Substitutions at an antibody interface with a bacterial helix-turn-helix domain

The surface covered by this antibody Fv has a greasy centre, formed where a helix meets a strand, and a rim that carries acidic side chains and exposed backbone. The target is a helix-turn-helix domain-containing protein from Bacteria, possibly one domain of a longer chain. Structures and binding outcomes alike are computed; none has been measured.

Target sequence: MAVSPFDNYLDLVEAARILRIHPQSLRRLIKQKKIPAVLFAGKYLIERDKLEMFKANYDPRPGRKPIRRLL

Starting design, heavy and light chains: VH: QVQLVQSGAEVKKPGASVKVSCRASGYNFLDYLMSWVRQAPGQGLEWMGWIAAELGLYDYSQKLQGRVTMTTDTSTNTVYMELRTLQSDDTAVYYCARVQLIRSGSRFFLVMDVWGQGTTVTVSS VL: DVVMTQSPLSLPVTLGQPASISCRSSQSLLFSDGINNLNWFQQGPGQSPRRLIYKASERASGVPDRFSGSGSGTDFTLKISRVEAEDVGVYYCMQLFQLPFTFGGGTKVEIK

The predicted pose of the binder on its target:
Amino acid sequence: MAVSPFDNYLDLVEAARILRIHPQSLRRLIKQKKIPAVLFAGKYLIERDKLEMFKANYDPRPGRKPIRRLL
Amino acid sequence: QVQLVQSGAEVKKPGASVKVSCRASGYNFLDYLMSWVRQAPGQGLEWMGWIAAELGLYDYSQKLQGRVTMTTDTSTNTVYMELRTLQSDDTAVYYCARVQLIRSGSRFFLVMDVWGQGTTVTVSS
Amino acid sequence: DVVMTQSPLSLPVTLGQPASISCRSSQSLLFSDGINNLNWFQQGPGQSPRRLIYKASERASGVPDRFSGSGSGTDFTLKISRVEAEDVGVYYCMQLFQLPFTFGGGTKVEIK
């Protein structure tokens, strides 16, 4: 039973929290087309299953900044 | 100012199709969804479906599935609703209504805020 | 589907007196963060609907403060503190919580 189509989407902040990275790092990955996202109402929306797929295949890369802390 | 202006009244015979337009102005068309709601004479409001073409998102009520198509033309900021295989009980006023996606706390939240003037569709033999 | 039930169906009110309209949903409209996705609309005679209330209690821009919404979960109320002549019409509650989105049956407010 579908509750809302937006239940399948995450905003930038929540998606970054799940990946344990800073939101600006996630924005950079989106702009580099390394993770798919849709721009709607000035906000990136990331599909939940695509985020989980990215997370499962994520590996550290040179220059990647560590997650500082969640507020 | 935000406006939704709909096409004029239509008279159709059973079995025909109708395509109603809804032209948006005064806001960024691509930042909102558009819903369609109808109201039979003397009756309440019935949600028909919605579209956000930028998200590849459209949902139609189960009652109308297979008979309704909603499309957009971003060059004219216009949404279309086409209802096929018309029956007499499709006689109604058809409204477009803008839906806003709001961030509230940790969730996305929906508000239906601006309505078109309505389009009367009469289906008679 | 979420069934929305309004009462009363018809509400004759003396000008200047309060009015109260009930809306009950067949399941809770309360999100886990404490927000209810319940909306109220007003439809004047021969007019399209206009927004009044969202999130059960938040007045939309341009709506007079004589309108207020309250309630949570399954039980919601729209109140007009002092009915004015322009308040005549049919009032609908609507849930935008779960597809398909559904309206209450309407409450007709009349001056008597």

Numbering runs sequentially along each chain. In the starting model, target F6 sits at the centre, touched by heavy-chain L33, W50, L55, L57, L101, F108 and L110; several of these also reach target P5, V38, F40 or L45. Around them, the side chain of heavy-chain D31 hydrogen-bonds to the backbone of target A41, while heavy-chain R103 and R107 form salt bridges with target D11 and D7. The light chain contributes Q98 against target V3 and L99 against target P5.

1. The first trial combines three heavy-chain substitutions, Y32D, L33H and L57I. Y32 only grazes target F40, L33 rests against target F6 and F40, and L57 lies on target P5 and F6. Binding with this trio is predicted to hold, and the best design so far stays as it was. The model gives no reliable placement for the new side chains, so the contacts do not explain why a polar histidine at 33 carries no visible cost.

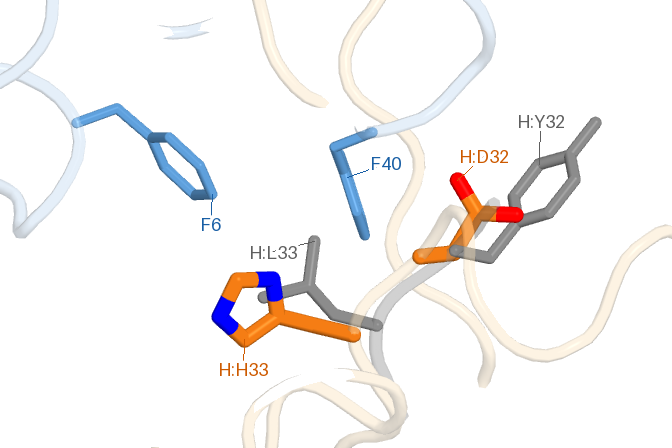
Heavy-chain L33H and Y32D near target F6 and F40, laid onto the earlier design's pose, with old side chains gray, new ones orange and target residues blue. Dashes in these pictures mark polar contacts in a single prediction; the text counts only contacts that most of the models share.

2. Here heavy-chain E54L and F108W are joined by light-chain Q98H. E54 makes slight contact with target V38, F108 covers target F6, D11 and L45, and Q98 touches target V3. The model classes the set as affinity-enhancing, and all three substitutions are carried forward. L54 now lies against target F40, and W108 adds target Y9 and K43 to its contacts, with a side-chain hydrogen bond to the backbone of Y9. H98 keeps only a slight touch on V3, while R103 gains a salt bridge with target E14. The larger aromatic surface of tryptophan probably helps, though the trial does not separate the three.

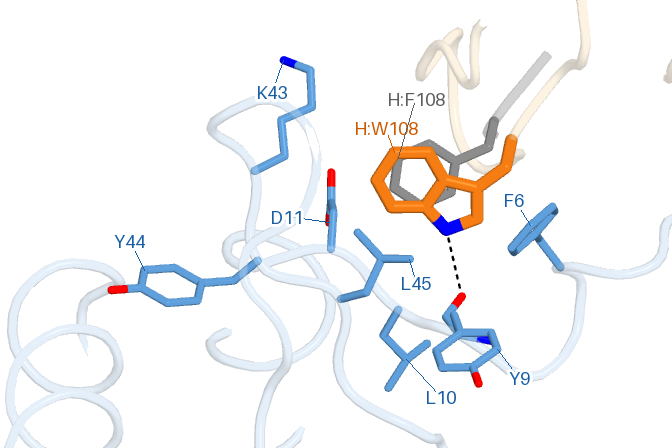
Heavy-chain F108W with target F6, Y9, L10, D11, K43, Y44 and L45.

3. Three heavy-chain substitutions come together: L30F, L55M and L57F. L30 lightly touches target F40, L55 packs among target F6, V38, F40 and L45, and L57 meets target F6 and Y9. From what the model says, the combination likely diminishes binding, and by a large margin; it is not kept. No dependable pose emerges. The changed side-chain sizes may disturb the greasy centre, but which substitution is responsible cannot be told.

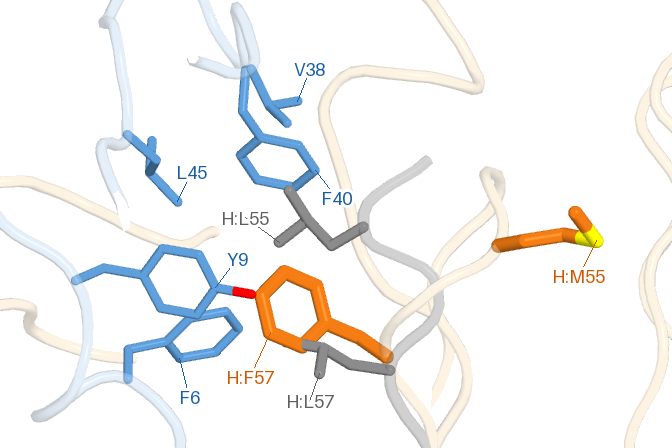
Heavy-chain L55M and L57F near target F6, Y9, V38, F40 and L45, laid onto the earlier design's pose.

4. This trial makes heavy-chain Y32L, L55D and L110Y. Y32 brushes target F40, L55 occupies the same four-residue hydrophobic cluster as before, and L110 rests on target P5 and F6. The takeaway for the three is that predicted binding deteriorates severely, so the best design so far is unchanged. The model again offers no trustworthy contacts. A charged aspartate among nonpolar side chains is a plausible cause, although the other two substitutions may contribute.

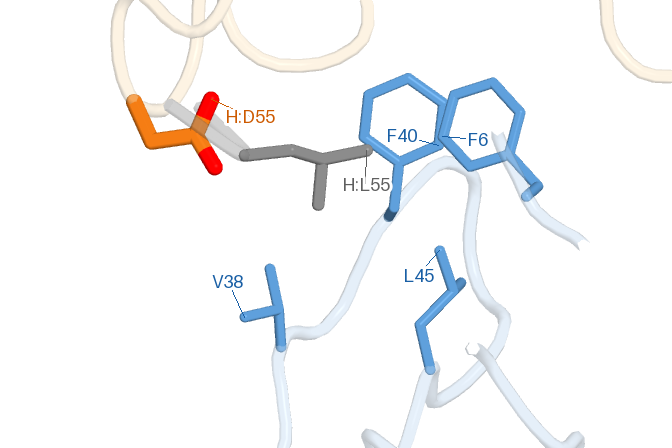
Heavy-chain L55D near target F6, V38, F40 and L45, laid onto the earlier design's pose.

5. Heavy-chain D31N, L54S and R103S are tried together. D31 holds the backbone of target A41 through its side chain, L54 covers target F40, and R103 forms salt bridges with target D11 and E14. If these are engineered into the binder, the target is expected to find a looser partner, and they are set aside. N31 still touches A41 but without the hydrogen bond, S54 hardly reaches F40, and S103 keeps a hydrogen bond to D11 but no salt bridge. Light-chain F101 also loses its contact with target P5. Lost charge and lost greasy surface both fit the result, and their shares are unknown.

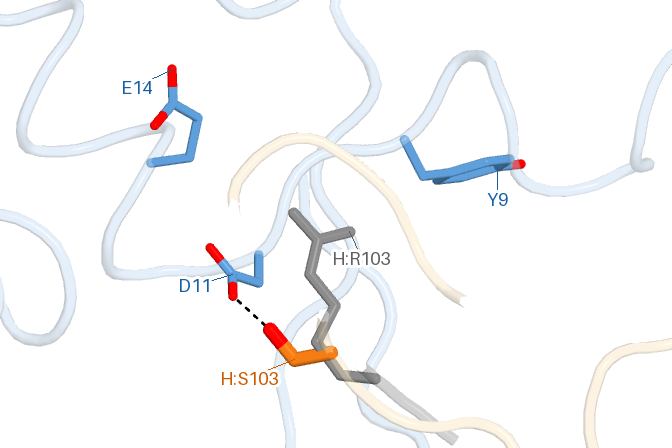
Heavy-chain R103S beside target Y9, D11 and E14.

6. Heavy-chain L30N and D31E are paired with light-chain F101L. L30 skims target F40, D31 makes its side-chain hydrogen bond to the A41 backbone, and F101 packs against target P5. Under these substitutions, the predicted affinity does not move, and the best design so far remains. N30 still skims F40; E31 shifts onto target L39, its own backbone now bonding to that of A41; L101 has no steady contact. Elsewhere, L33 and L54 leave F40 and W50 leaves F6, while Y32, A52 and L57 pick up contacts with A41, F40 and P5. These gains may offset the losses.

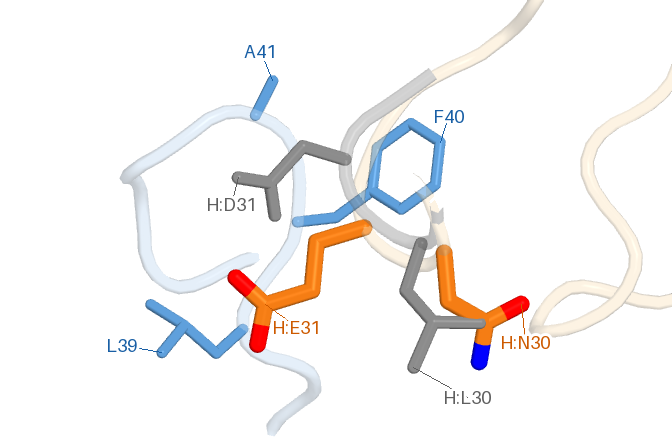
Heavy-chain D31E and L30N with target L39, F40 and A41.

7. Heavy-chain L55F is combined with light-chain F97L. L55 sits among target F6, V38, F40 and L45, and F97 touches target V3. Binding with this pair is predicted to worsen greatly, and neither substitution is kept. The new contacts cannot be read with confidence. Phenylalanine is nonpolar like leucine but bulkier, so poor fit at 55 is a possible reason, with F97L not excluded.

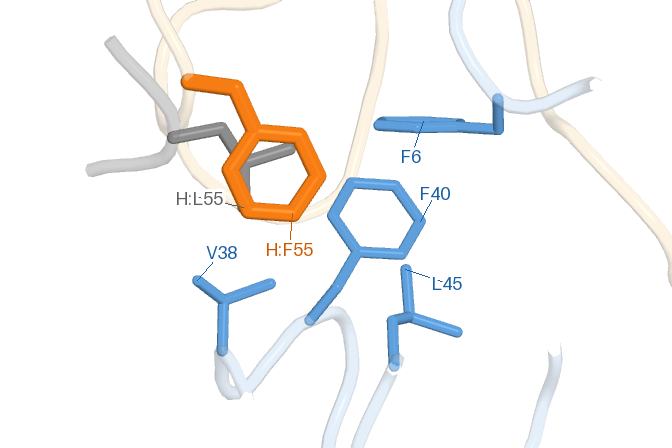
Heavy-chain L55F with target F6, V38, F40 and L45.

8. The next pair is heavy-chain R103K and light-chain F101H. R103 bridges target D11 and E14, and F101 lies on target P5. The model classes the pair as affinity-neutral, leaving the best design so far in place. K103 retains the salt bridge with E14 but not the one with D11, and H101 has no steady target contact. The positive charge that lysine preserves may be what matters most at 103.

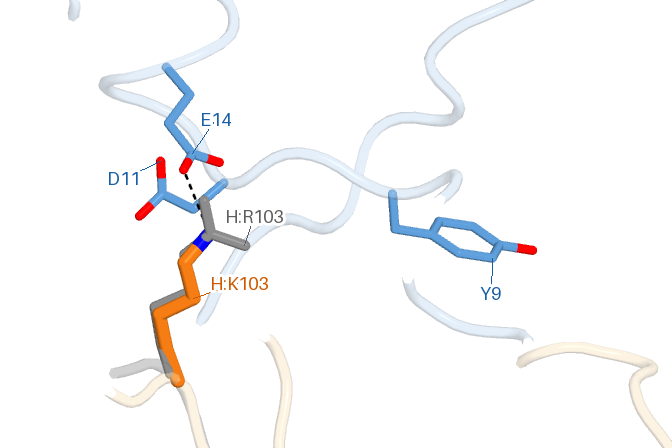
Heavy-chain R103K beside target Y9, D11 and E14.

9. Light-chain L99S is tried alone. L99 packs against target P5 at the edge of the interface. From what the model says, L99S likely enhances binding, and it is carried forward. The contacts do not readily explain this: S99 only grazes target A2, and heavy-chain L110 and light-chain F101 lose their contacts with F6 and P5, while light-chain H98 gains target M1. Leucine's greasy contact at this edge is evidently not essential in the model.

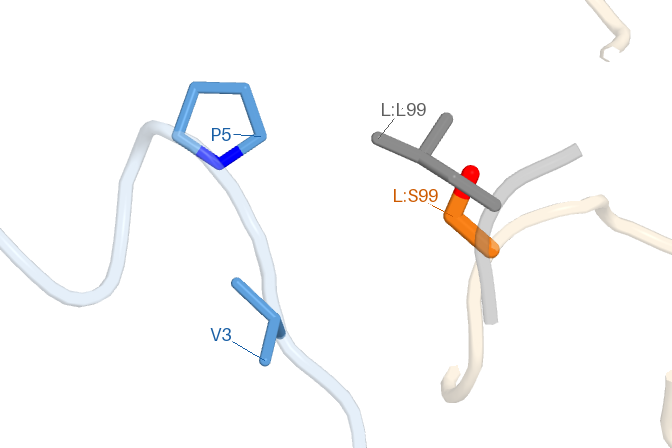
Light-chain L99S near target V3 and P5.

10. Three heavy-chain substitutions are made: N28T, Q100E and R103K. N28 and Q100 have no steady target contact, whereas R103 packs on target D11 and forms a salt bridge with it. The takeaway is that predicted binding holds steady, and the best design so far is retained. T28 and E100 remain without contacts; K103 bridges both D11 and E14, and L110 regains F6. Again, a conserved positive charge is consistent with the result.

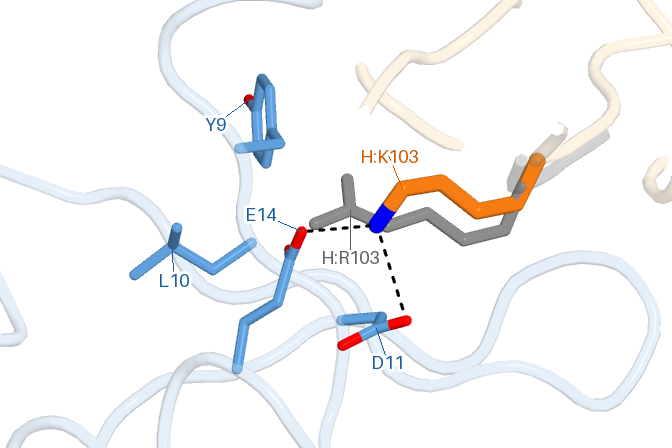
Heavy-chain R103K beside target Y9, L10, D11 and E14.

11. Light-chain L29V is a single substitution at a residue without steady target contact. If it is engineered into the binder, the target is expected to find an unchanged partner, and the substitution is not adopted. V29 makes no contact either, although heavy-chain L110 regains F6. One small nonpolar side chain replacing another, away from the target, plausibly changes little.

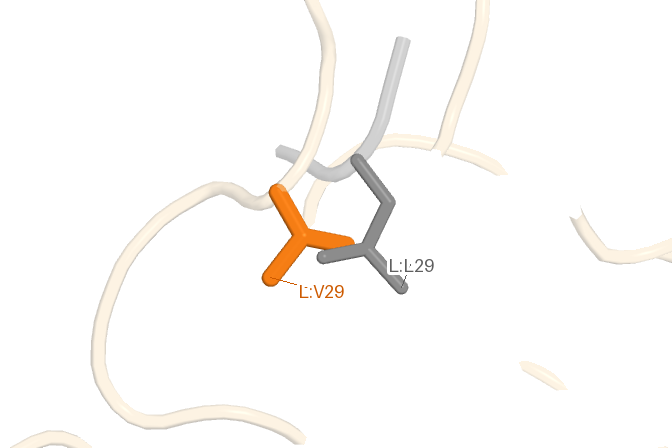
Light-chain L29V, with no target residue close enough to be drawn.

12. Heavy-chain G105I and light-chain F31V are made together, and neither original residue steadily touches the target. Under this pair, the predicted affinity moves upward, and both are carried forward. I105 and V31 also lack steady contacts, so the interface does not explain the gain. An indirect effect on the binder's own loops is possible, but nothing here demonstrates it.

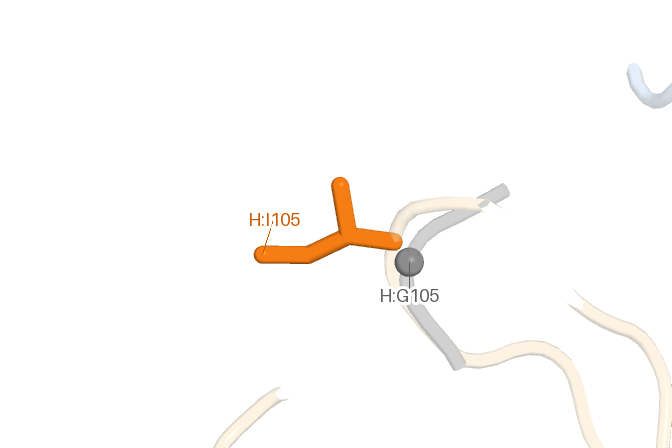
Heavy-chain G105I, with no target residue close enough to be drawn.

13. Light-chain L29V is tried again, now on the updated design; L29 still has no steady target contact. Binding with L29V is predicted to hold, and the best design so far stands. V29 remains clear of the target, while heavy-chain W108 newly packs on target Y9. That extra contact brings no visible benefit.

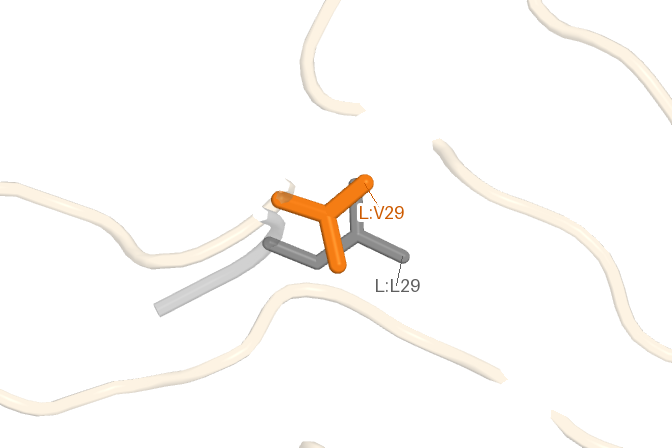
Light-chain L29V in the updated design, with no target residue close enough to be drawn.

14. Heavy-chain D31E is joined by heavy-chain Y58F. D31 holds the A41 backbone through its side chain, and Y58 grazes target P5. The model classes the pair as affinity-reducing, and it is discarded. E31 packs on target F40 and bonds to A41 backbone to backbone, F58 loses its slight contact, and R103 gains target K43. Losing the aspartate's side-chain bond may matter, but D31E was neutral in other company, so the cause stays open.

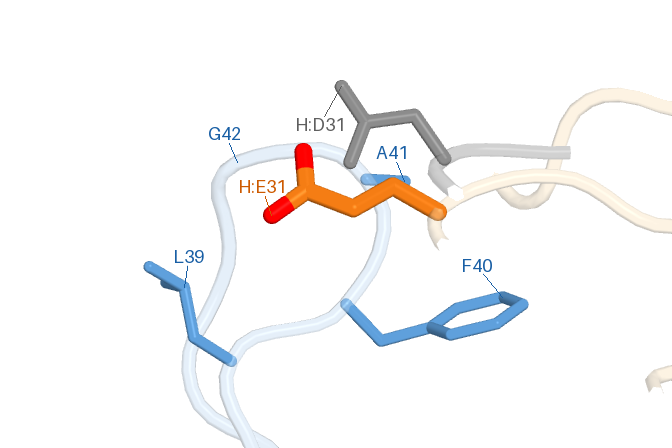
Heavy-chain D31E with target L39, F40, A41 and G42.

15. Heavy-chain I102M and light-chain F97H are tried together, both at positions without steady target contact in this design. From what the model says, the pair likely enhances binding, and both are carried forward. M102 and H97 still make no steady contact, though W108 gains packing on target Y9. Since the same gain accompanied a neutral result earlier, it does not account for this one.

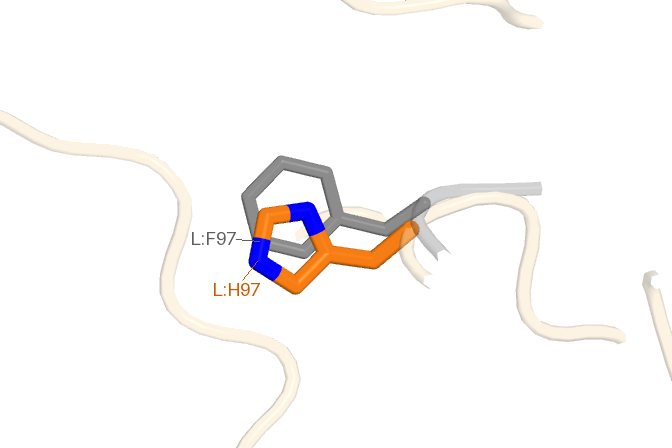
Light-chain F97H, with no target residue close enough to be drawn.

16. Heavy-chain D31Y is made alone, at the residue whose side chain hydrogen-bonds to the A41 backbone. The takeaway for D31Y is that predicted binding deteriorates sharply, and the substitution is rejected. Y31 only skims target L39, F40 and A41. Tyrosine is larger and uncharged, and the lost hydrogen bond is a likely reason.

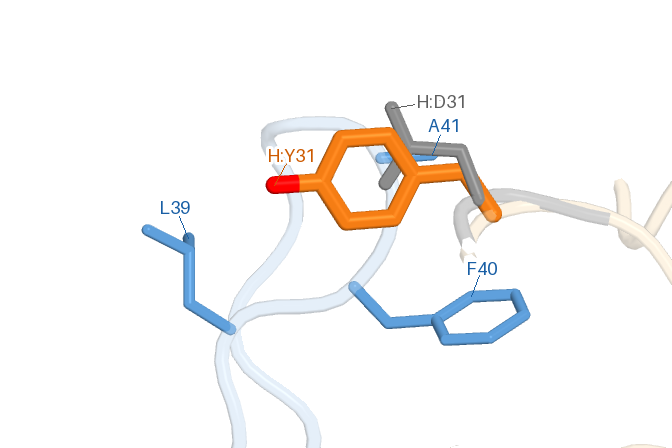
Heavy-chain D31Y with target L39, F40 and A41.

17. Heavy-chain L55E, L57V and L101R are combined. L55 and L101 both pack on target F6, F40 and L45, with L55 also touching V38, and L57 covers target P5, F6 and Y9. If these are engineered into the binder, the target is expected to find a much looser partner, so none is kept. The new contacts are unresolved. Placing two charges in a nonpolar cluster probably costs binding, though the shares are not separable.

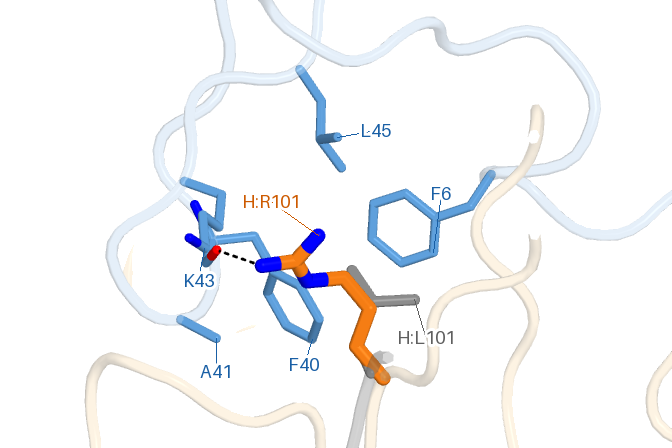
Heavy-chain L101R near target F6, F40, A41, K43 and L45.

18. Heavy-chain D31Y returns alongside heavy-chain L101S. D31 again bonds to A41, and L101 packs on target F6, F40 and L45. Under this pair, the predicted affinity moves steeply downward, and the best design so far is untouched. No reliable pose is available. D31Y alone gave a similarly large loss, so the effect of swapping greasy leucine for small, polar serine cannot be isolated.

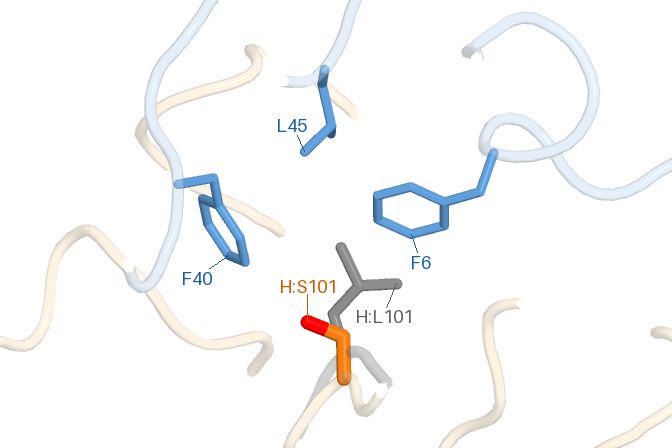
Heavy-chain L101S near target F6, F40 and L45, laid onto the earlier design's pose.

The overall best is therefore the design from trial 15, predicted to bind far better than the start, with a modelled interface of moderate confidence.

Final design, heavy and light chains: VH: QVQLVQSGAEVKKPGASVKVSCRASGYNFLDYLMSWVRQAPGQGLEWMGWIAALLGLYDYSQKLQGRVTMTTDTSTNTVYMELRTLQSDDTAVYYCARVQLMRSISRWFLVMDVWGQGTTVTVSS VL: DVVMTQSPLSLPVTLGQPASISCRSSQSLLVSDGINNLNWFQQGPGQSPRRLIYKASERASGVPDRFSGSGSGTDFTLKISRVEAEDVGVYYCMQLHHSPFTFGGGTKVEIK

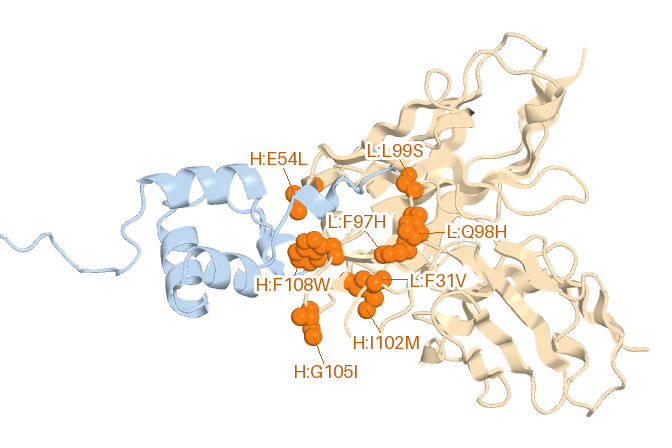
The whole final complex, with the target pale blue, the binder pale orange and the side chains that differ from the start shown as orange spheres.

What this target wants, so far as the predictions favor anything, is a nonpolar heavy-chain surface over F6, F40 and L45, held at its rim by charge and hydrogen bonding. Position 55 favors leucine: methionine, phenylalanine, aspartate and glutamate all appear in trials with large predicted losses, though always with other substitutions. Leucine at 101 is also the safer choice, since arginine and serine appear only in such losses. Position 57 seems to need a nonpolar side chain; isoleucine passes in a neutral trial, while phenylalanine and valine appear in poor combinations. Tryptophan at 108 and leucine at 54 belong to an improving set, and their separate merits are unproven.

At the rim, aspartate at heavy-chain 31 suits the exposed backbone of A41. Tyrosine there is the clearest thing to avoid, having failed alone; glutamate gives mixed results, and asparagine appears only in a weaker combination. Position 103 favors a positive charge facing D11 and E14, with lysine tolerated in two neutral trials and serine present in a worse one. On the light chain, serine at 99 is favored over leucine by a single-substitution trial, even though it touches less of the target. The gains accompanying I105, M102, V31 and H97, all without steady target contacts, are a reminder that visible contacts do not explain every predicted improvement.